# A minibinder against ribosomal RNA small subunit methyltransferase H

Target sequence: MTDQPNRETTEPTPQQEGFGPSPDKVHVPVLPQAVLEALPGGEVILLDGTVGAGGHAALLARRLTGRGRVIGLDRDPAMLELAARATHGLPVELVHASYTEAREVLAARGLTAIDGLLLDLGLSSDQLAWTHRGFSFQNDGPLDMRFDTTQGETAADLVAQLDAEQLADLFYRYGEERFSRRVARRIVEERRLAPILTTQRLATIVRRAIPGRRGPIDPATRVFQALRIAVNRELEHLEEFLGGMAELLKPGGRAAVISFHSLEDRKVKHAFRNDPRWTVITKKPIVATPEEVAANPRARSAKLRVAQR

Starting binder, 75 residues: MVYELYIVYINGKKALFVRDPETGEVLRVFPNGDVKAYRKLKDFEDAIIIEMTKRYFKKYLKKMRKIGDLEDEEE

Computed backbone of the complex, before any changes:
Amino acid sequence: MTDQPNRETTEPTPQQEGFGPSPDKVHVPVLPQAVLEALPGGEVILLDGTVGAGGHAALLARRLTGRGRVIGLDRDPAMLELAARATHGLPVELVHASYTEAREVLAARGLTAIDGLLLDLGLSSDQLAWTHRGFSFQNDGPLDMRFDTTQGETAADLVAQLDAEQLADLFYRYGEERFSRRVARRIVEERRLAPILTTQRLATIVRRAIPGRRGPIDPATRVFQALRIAVNRELEHLEEFLGGMAELLKPGGRAAVISFHSLEDRKVKHAFRNDPRWTVITKKPIVATPEEVAANPRARSAKLRVAQR
Amino acid sequence: MVYELYIVYINGKKALFVRDPETGEVLRVFPNGDVKAYRKLKDFEDAIIIEMTKRYFKKYLKKMRKIGDLEDEEE
């Protein structure tokens, strides 16, 4: 009796978490030079609140000396495994935690304030490629979207449980979807015919509900963003963190935040402008060059804002 | 309270070890939840190291058991 739990008989090469590491994976951070210019090197302590696959952490850590460290946090344990590979031999400490727990993580290390911090709020290319996580609809997969798959409701659970008005509100508030009510009603109609459990089924329903397809963005994108934000409480966590972020830094310390949609960017801009503890370094956000966007499509919507305590 | 989780890959499967940083004790953790004291620190040279709460480690272990990625043999 040799059934292999959780393994496919063909063992596909990409897109399966829970496998041993892939030696061919490339971990490309967004706006790497701008982050390096924003944050200090040398004998400093840095927090990467969204360590992901470790791209930024590795670059930052290579400039550290003596007792300098990067403390890297992520809610997704599969990302921490990738980060461990990317930062092997570097002064990086990896912790399973939300960035909202940063104060506790620092306190456990005897640290009340640090020299710089980074949030990179987008998904990694690895998470997008993992079809079983349901972040993307380019390849079909379960409608999950959880960063931490050990707990919480999936996107499929939300789509099944919320009524049309709740879904419409979610799509409007978190996706800025102007056809939110139309999309929500179509979802409720379709789920009565058959459960909506996969990314391609949801994407098809959404595309059919939205009139016209003008513009560079697939019509389903805003709905997927909204569900991801809701499943993971992303905007609530960001707002909570921004409110206490200055207290984590020493005077003169820097915060660098990369956002990937207007809802994130608005909160970051507001936090830096309206709290007198910050001196704004980037009046205009730093964006990716066309060359970076061509090489790394994740960079298309990236905006980096930097402020100093 | 936290563990330092060490992940060592053996034949494509994960062997899990935890170290309590306050005591220094290292335990090999088996899929059924059994633990044994472990003393061969040289085995951790290429290990993945992640700090997590002891409470979360119990959830992590349950997930790893369900997907069947854990190495069951002693080394």

The site on the target, ribosomal RNA small subunit methyltransferase H, had three main parts: an exposed strand edge from Glu93 to His96, a helix carrying Pro77, Leu80, Glu81, Ala84 and Arg85, and a loop from Asp148 to Gln151. All structures and effects reported here were computed, not measured.

In the starting design, the binder's strand 5 paired with that edge through backbone hydrogen bonds from binder Glu51 to target Leu94 and His96. Binder Ile7, Tyr9, Lys14, Ile48, Ile50 and Tyr60 gathered around Glu81 on the target helix, while Tyr56, Lys59 and Lys63 of binder helix 2 met the target loop. Each trial edited the best design so far, called the current lead, and was compared with it.

## Binder helix 2 and strands 1 and 5

Trial 1 made the edit K63Y in helix 2, and the prediction was that, if tested, it should come out ahead of the starting design. Binder Lys63 had formed a salt bridge with target Glu17, hydrogen-bonded to target Thr149 and rested against target Thr150. Tyrosine gave up the salt bridge, kept the hydrogen bond and lay against both threonines. A broad ring with a polar tip may have covered this loop better than a flexible lysine. K63Y was carried forward.

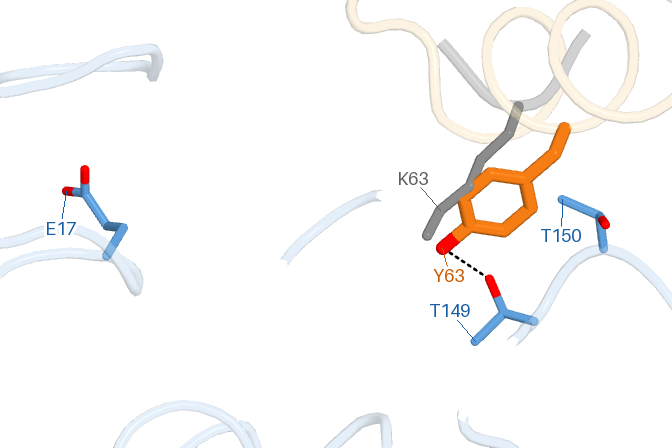
The K63Y edit, with the old side chain in gray, the new one in orange, and target Glu17, Thr149 and Thr150 in blue. In every panel, a dashed line is a polar contact in that particular model; the text counts only contacts that most of the models share.

Trial 2 combined I50L and E51L in strand 5 with Y56S in helix 2, and this binder was predicted to grip the target far worse. Binder Ile50 had touched target Leu80 and Glu81, and binder Glu51 had lain against target Val95 and formed a salt bridge with target Arg109. Binder Tyr56 had contacted target His96, Asp148 and Thr150, hydrogen-bonding to the last two. The variant could not be placed reliably. Serine seemed too short to do the tyrosine's work, but no single edit could be blamed.

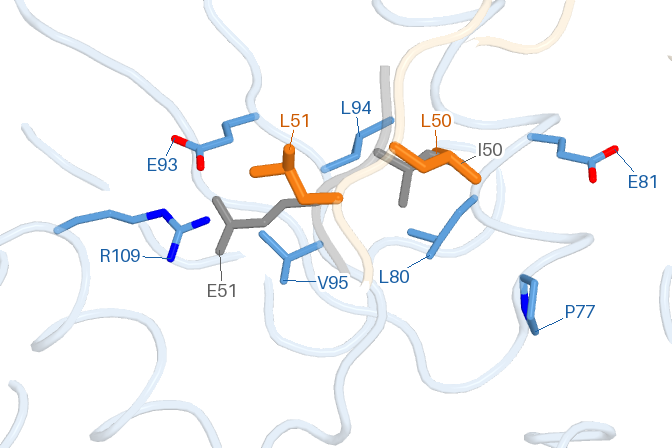
The E51L and I50L edits, with target Leu80, Glu81, Val95 and Arg109.

In trial 3, swapping in Y9H on strand 1 was expected to leave a much weaker binder. In the current lead, binder Tyr9 only grazed target Glu81 and Arg85. Histidine gained a hydrogen bond to that arginine, but binder Tyr63 lost its bond to target Thr149. The distant loss may have contributed, though the contacts did not readily explain so large a drop.

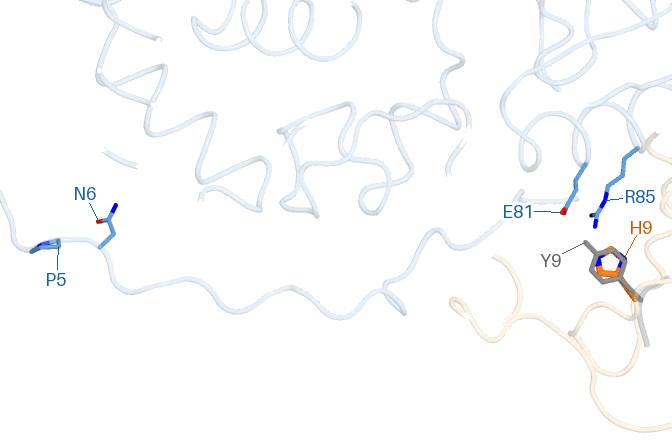
The Y9H edit, with target Pro5, Asn6, Glu81 and Arg85.

With M52D in strand 5, trial 4, the predicted affinity fell steeply. Binder Met52 had leaned on target His96, and the aspartate variant had no dependable bound structure. A short, charged side chain probably lost that packing and was costly to strip of water beside the paired strands.

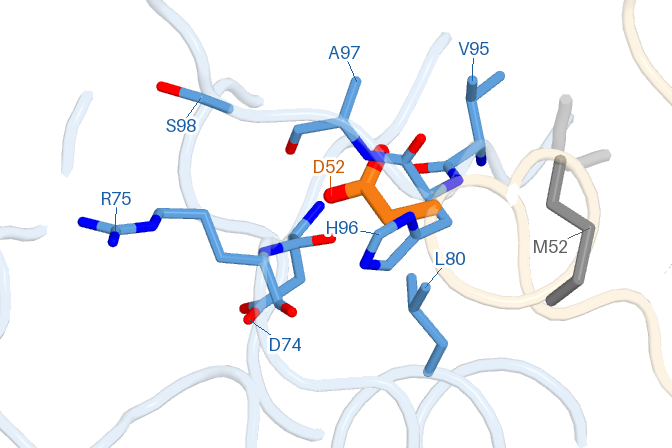
The M52D variant laid onto the earlier pose, with target Asp74, Leu80, Val95 and His96.

In trial 5, the form carrying Y9E, I48P and M52I was modelled as gripping the target much less tightly. Binder Ile48, in the loop before strand 5, had covered target Glu81, Ala84 and Arg85. The other edits put a negative charge near target Glu81 and a branched side chain in place of the methionine on target His96. Any of these could have mattered, and the variant's position was too uncertain to tell them apart.

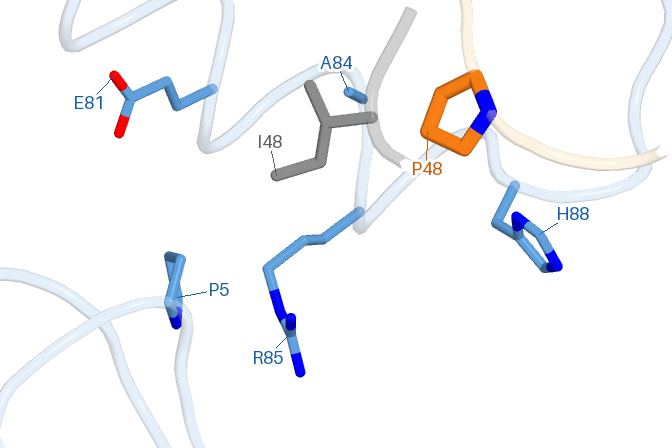
The I48P edit, laid onto the earlier pose, with target Glu81, Ala84, Arg85 and His88.

## The target helix and strand edge

Trial 6 made Y60L in helix 2, which, by the prediction, probably impaired recognition of the target severely. Binder Tyr60 had sat against target Pro77 and hydrogen-bonded to target Glu81. No trustworthy complex emerged with leucine, which lacks both the flat ring and the hydroxyl, so the trial could not say which was missed more.

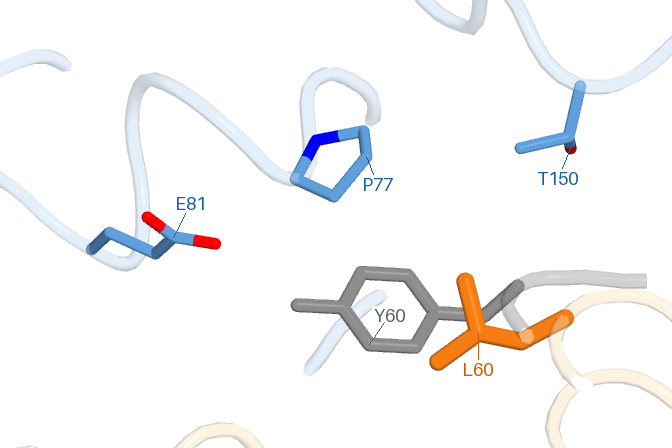
The Y60L variant laid onto the earlier pose, with target Pro77, Glu81 and Thr150.

Trial 7 joined I50F, E51L and K59M, a set expected to come out far behind the current lead if tested. It enlarged the side chain facing target Leu80, removed the charge paired with target Arg109, and took away the amine with which binder Lys59 had bonded to target Gln151. Crowding and lost polar contacts were both plausible causes, but the binding geometry was unresolved.

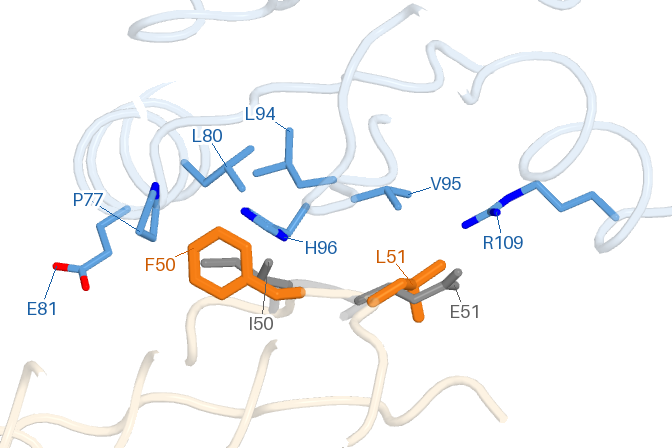
The I50F and E51L edits, laid onto the earlier pose, with target Leu80, Glu81, Val95 and Arg109.

With I48G and E51S, in trial 8, the binder was computed to grip the target far worse. Binder Ser51 kept the backbone pairing and the contact with target Val95, without the salt bridge. Binder Gly48 only brushed target Ala84 and His88, where isoleucine had covered the helix. The binder shifted, its Asp46 gaining a backbone hydrogen bond to target His88, its Ile50 moving from target Glu81 to Leu94, and its Tyr63 losing the bond to target Thr149. Thinner packing may have been responsible, though neither edit was isolated.

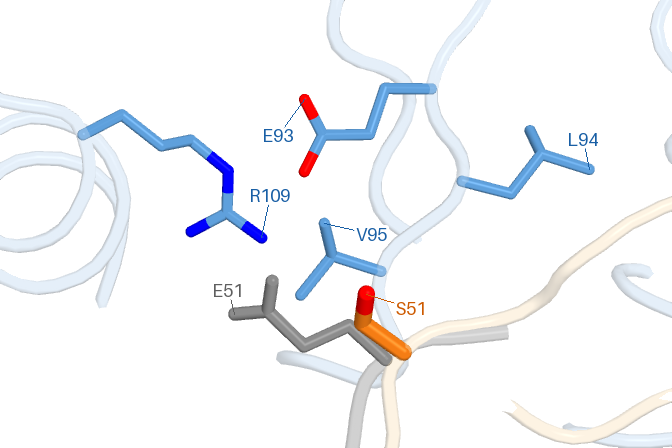
The E51S edit, with target Glu93, Leu94, Val95 and Arg109.

Swapping in I48Y, in trial 9, gave what was predicted to be a weaker binder. Tyrosine kept isoleucine's contacts with target Ala84 and Arg85 but exchanged target Glu81 for His88. The binder moved, and its Tyr60 lost hold of target Pro77 and Glu81. Accommodating the larger ring seemed to cost contacts further along the helix.

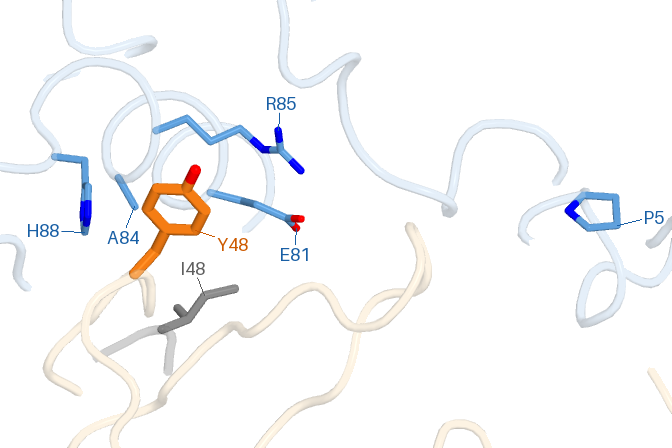
The I48Y edit, with target Glu81, Ala84, Arg85 and His88.

With E51H alone, in trial 10, the computed affinity fell sharply. Histidine preserved the backbone pairing and touched target Glu93 as well as Val95, but the salt bridge to target Arg109 disappeared. Binder Ile50 also left target Glu81, and binder Tyr56 lost its packing and hydrogen bond with target Asp148. The ring may have fitted the strand edge poorly and unsettled these contacts, so the lost charge need not have been the cause.

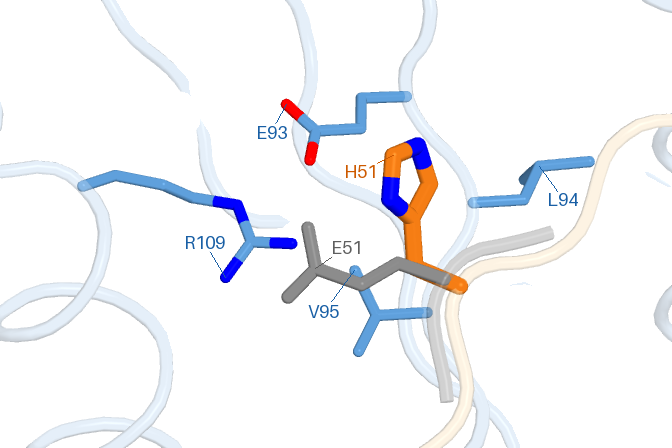
The E51H edit, with target Glu93, Leu94, Val95 and Arg109.

In trial 11, the form with V8R, Y9H and I48P was predicted to grip the target more tightly. Binder position 8, on strand 1, made no lasting target contact before or after. Binder His9 hydrogen-bonded to target Glu81, which tyrosine had only grazed. Binder Pro48 stayed on target Ala84 and traded target Glu81 and Arg85 for His88, which also gained a backbone hydrogen bond from binder Asp46. Binder Ile50 and Tyr60 both let go of target Glu81.

Proline restricts the backbone and may have shaped the loop to meet target His88, but no edit earned the credit alone. Y9H had fared badly by itself, as had I48P with other partners, so context evidently mattered. All three edits joined K63Y in the current lead.

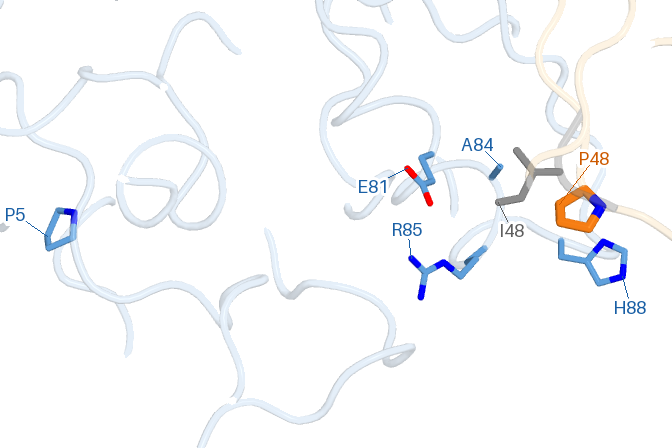
The I48P edit, with target Glu81, Ala84, Arg85 and His88.

Trial 12 made A47S in the same loop, which, as modelled, probably impaired recognition greatly. Alanine and serine alike only skimmed target His88. Binder Pro48 came off that histidine and binder His9 lost its bond to target Glu81, while binder Ile50 and Tyr60 regained their contacts with the glutamate. The added hydroxyl may have altered the loop's preferred shape, since its direct contacts explained little.

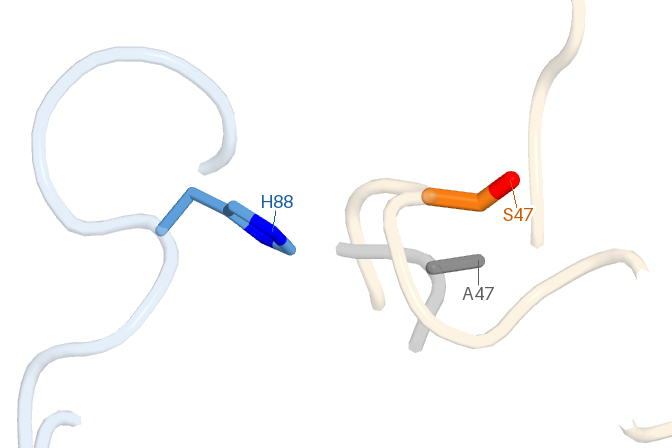
The A47S edit, with target His88.

## The binder helices and the strand pairing

Trial 13 placed K54P and Y56K in helix 2, a pair expected to finish far behind the current lead if tested. Binder position 54 had no stable target contact in either form. Binder Lys56 bonded to the backbone of target His96 and formed a salt bridge with target Glu101, abandoning the tyrosine's contacts with target Asp148 and Thr150. As the binder shifted, its Ile50 and Tyr60 gained contacts, but its His9 and Tyr63 lost their hydrogen bonds. The missing ring, a proline straining the helix, or both could have accounted for the result.

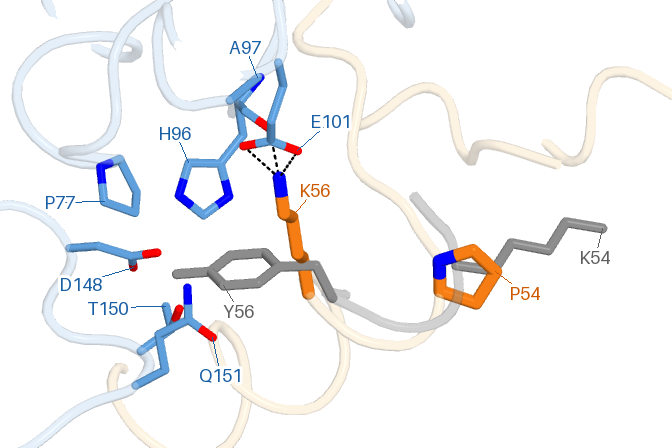
The Y56K and K54P edits, with target His96, Glu101, Asp148 and Thr150.

With E51T and K59R, in trial 14, the binder was predicted to grip the target better. Binder Thr51 gave up the salt bridge to target Arg109 but retained the backbone pairing and the contact with target Val95. Binder Arg59 lay along target Thr150 and Gln151, replacing lysine's hydrogen bond to the latter, and the binder's position shifted. Threonine favors strand conformations and arginine offers a broad surface, so either could have helped. Both edits were carried forward.

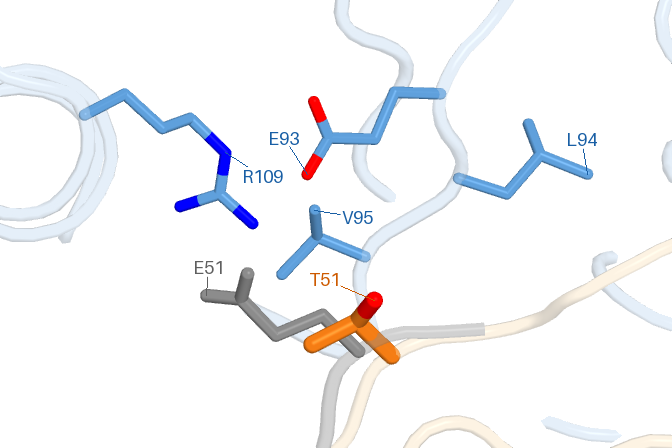
The E51T edit, with target Glu93, Leu94, Val95 and Arg109.

In trial 15, swapping in D43N and E45K on helix 1 was expected to leave a weaker binder. Neither position held a steady target contact before or after, so the contacts did not explain the result. The move toward positive charge may have acted indirectly.

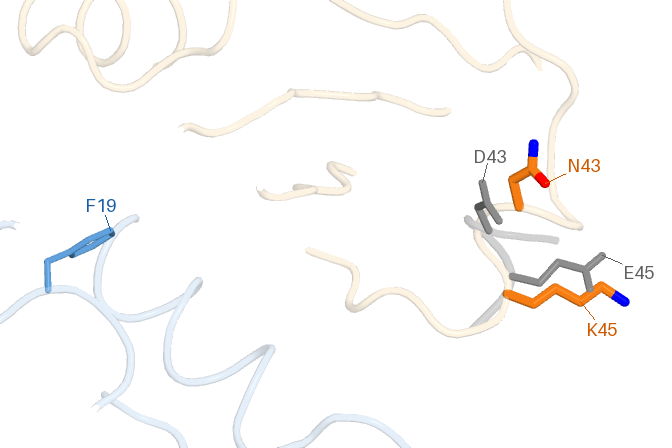
The D43N and E45K edits, with target Phe19.

## The whole interface

The best design came from trial 14 and carried V8R, Y9H, I48P, E51T, K59R and K63Y. It was predicted to bind far better than the start, and its interface was modelled with confidence.

Final binder: MVYELYIRHINGKKALFVRDPETGEVLRVFPNGDVKAYRKLKDFEDAPIITMTKRYFKRYLKYMRKIGDLEDEEE

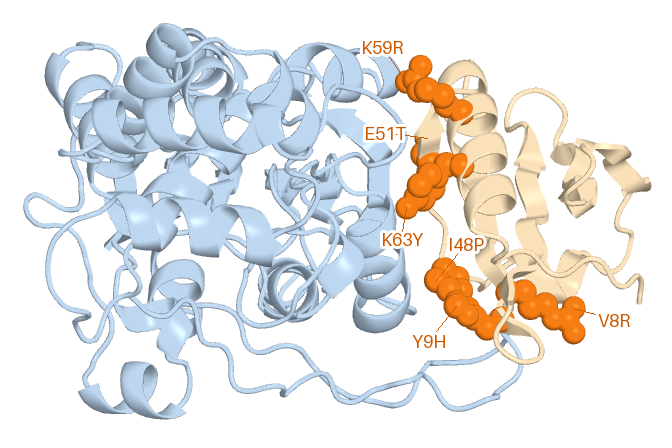
The final complex, with the target in pale blue, the binder in pale orange and the side chains that differ from the start as orange spheres.

At the strand edge, the predictions favored backbone pairing from binder position 51 to target Leu94 and His96, flanked by the hydrophobic binder Ile50 and Met52. Glutamate served at 51, as did threonine alongside binder Arg59, so the salt bridge to target Arg109 was dispensable in that setting. Binder helix 2 did best with tyrosines: at 56 to span target His96, Asp148 and Thr150, at 60 to cover target Pro77, and at 63 to meet target Thr149 and Thr150. On the target helix, the favored arrangement kept binder Ile7 and Lys14 on target Glu81, with binder Asp46 and a compact Pro48 reaching target His88, in the company of binder Arg8 and His9.

The predictions argued against aspartate at binder position 52, histidine at 51, leucine at 60, tyrosine at 48, serine at 47 and Y9H on its own. Replacing binder Ile50 or Tyr56, or making helix 1 more positive, also fared poorly, though only combined edits tested these. Overall, the predictions favored a binder that held the target's strand, helix and loop together, and a new hydrogen bond or salt bridge at one spot was no assurance of a gain.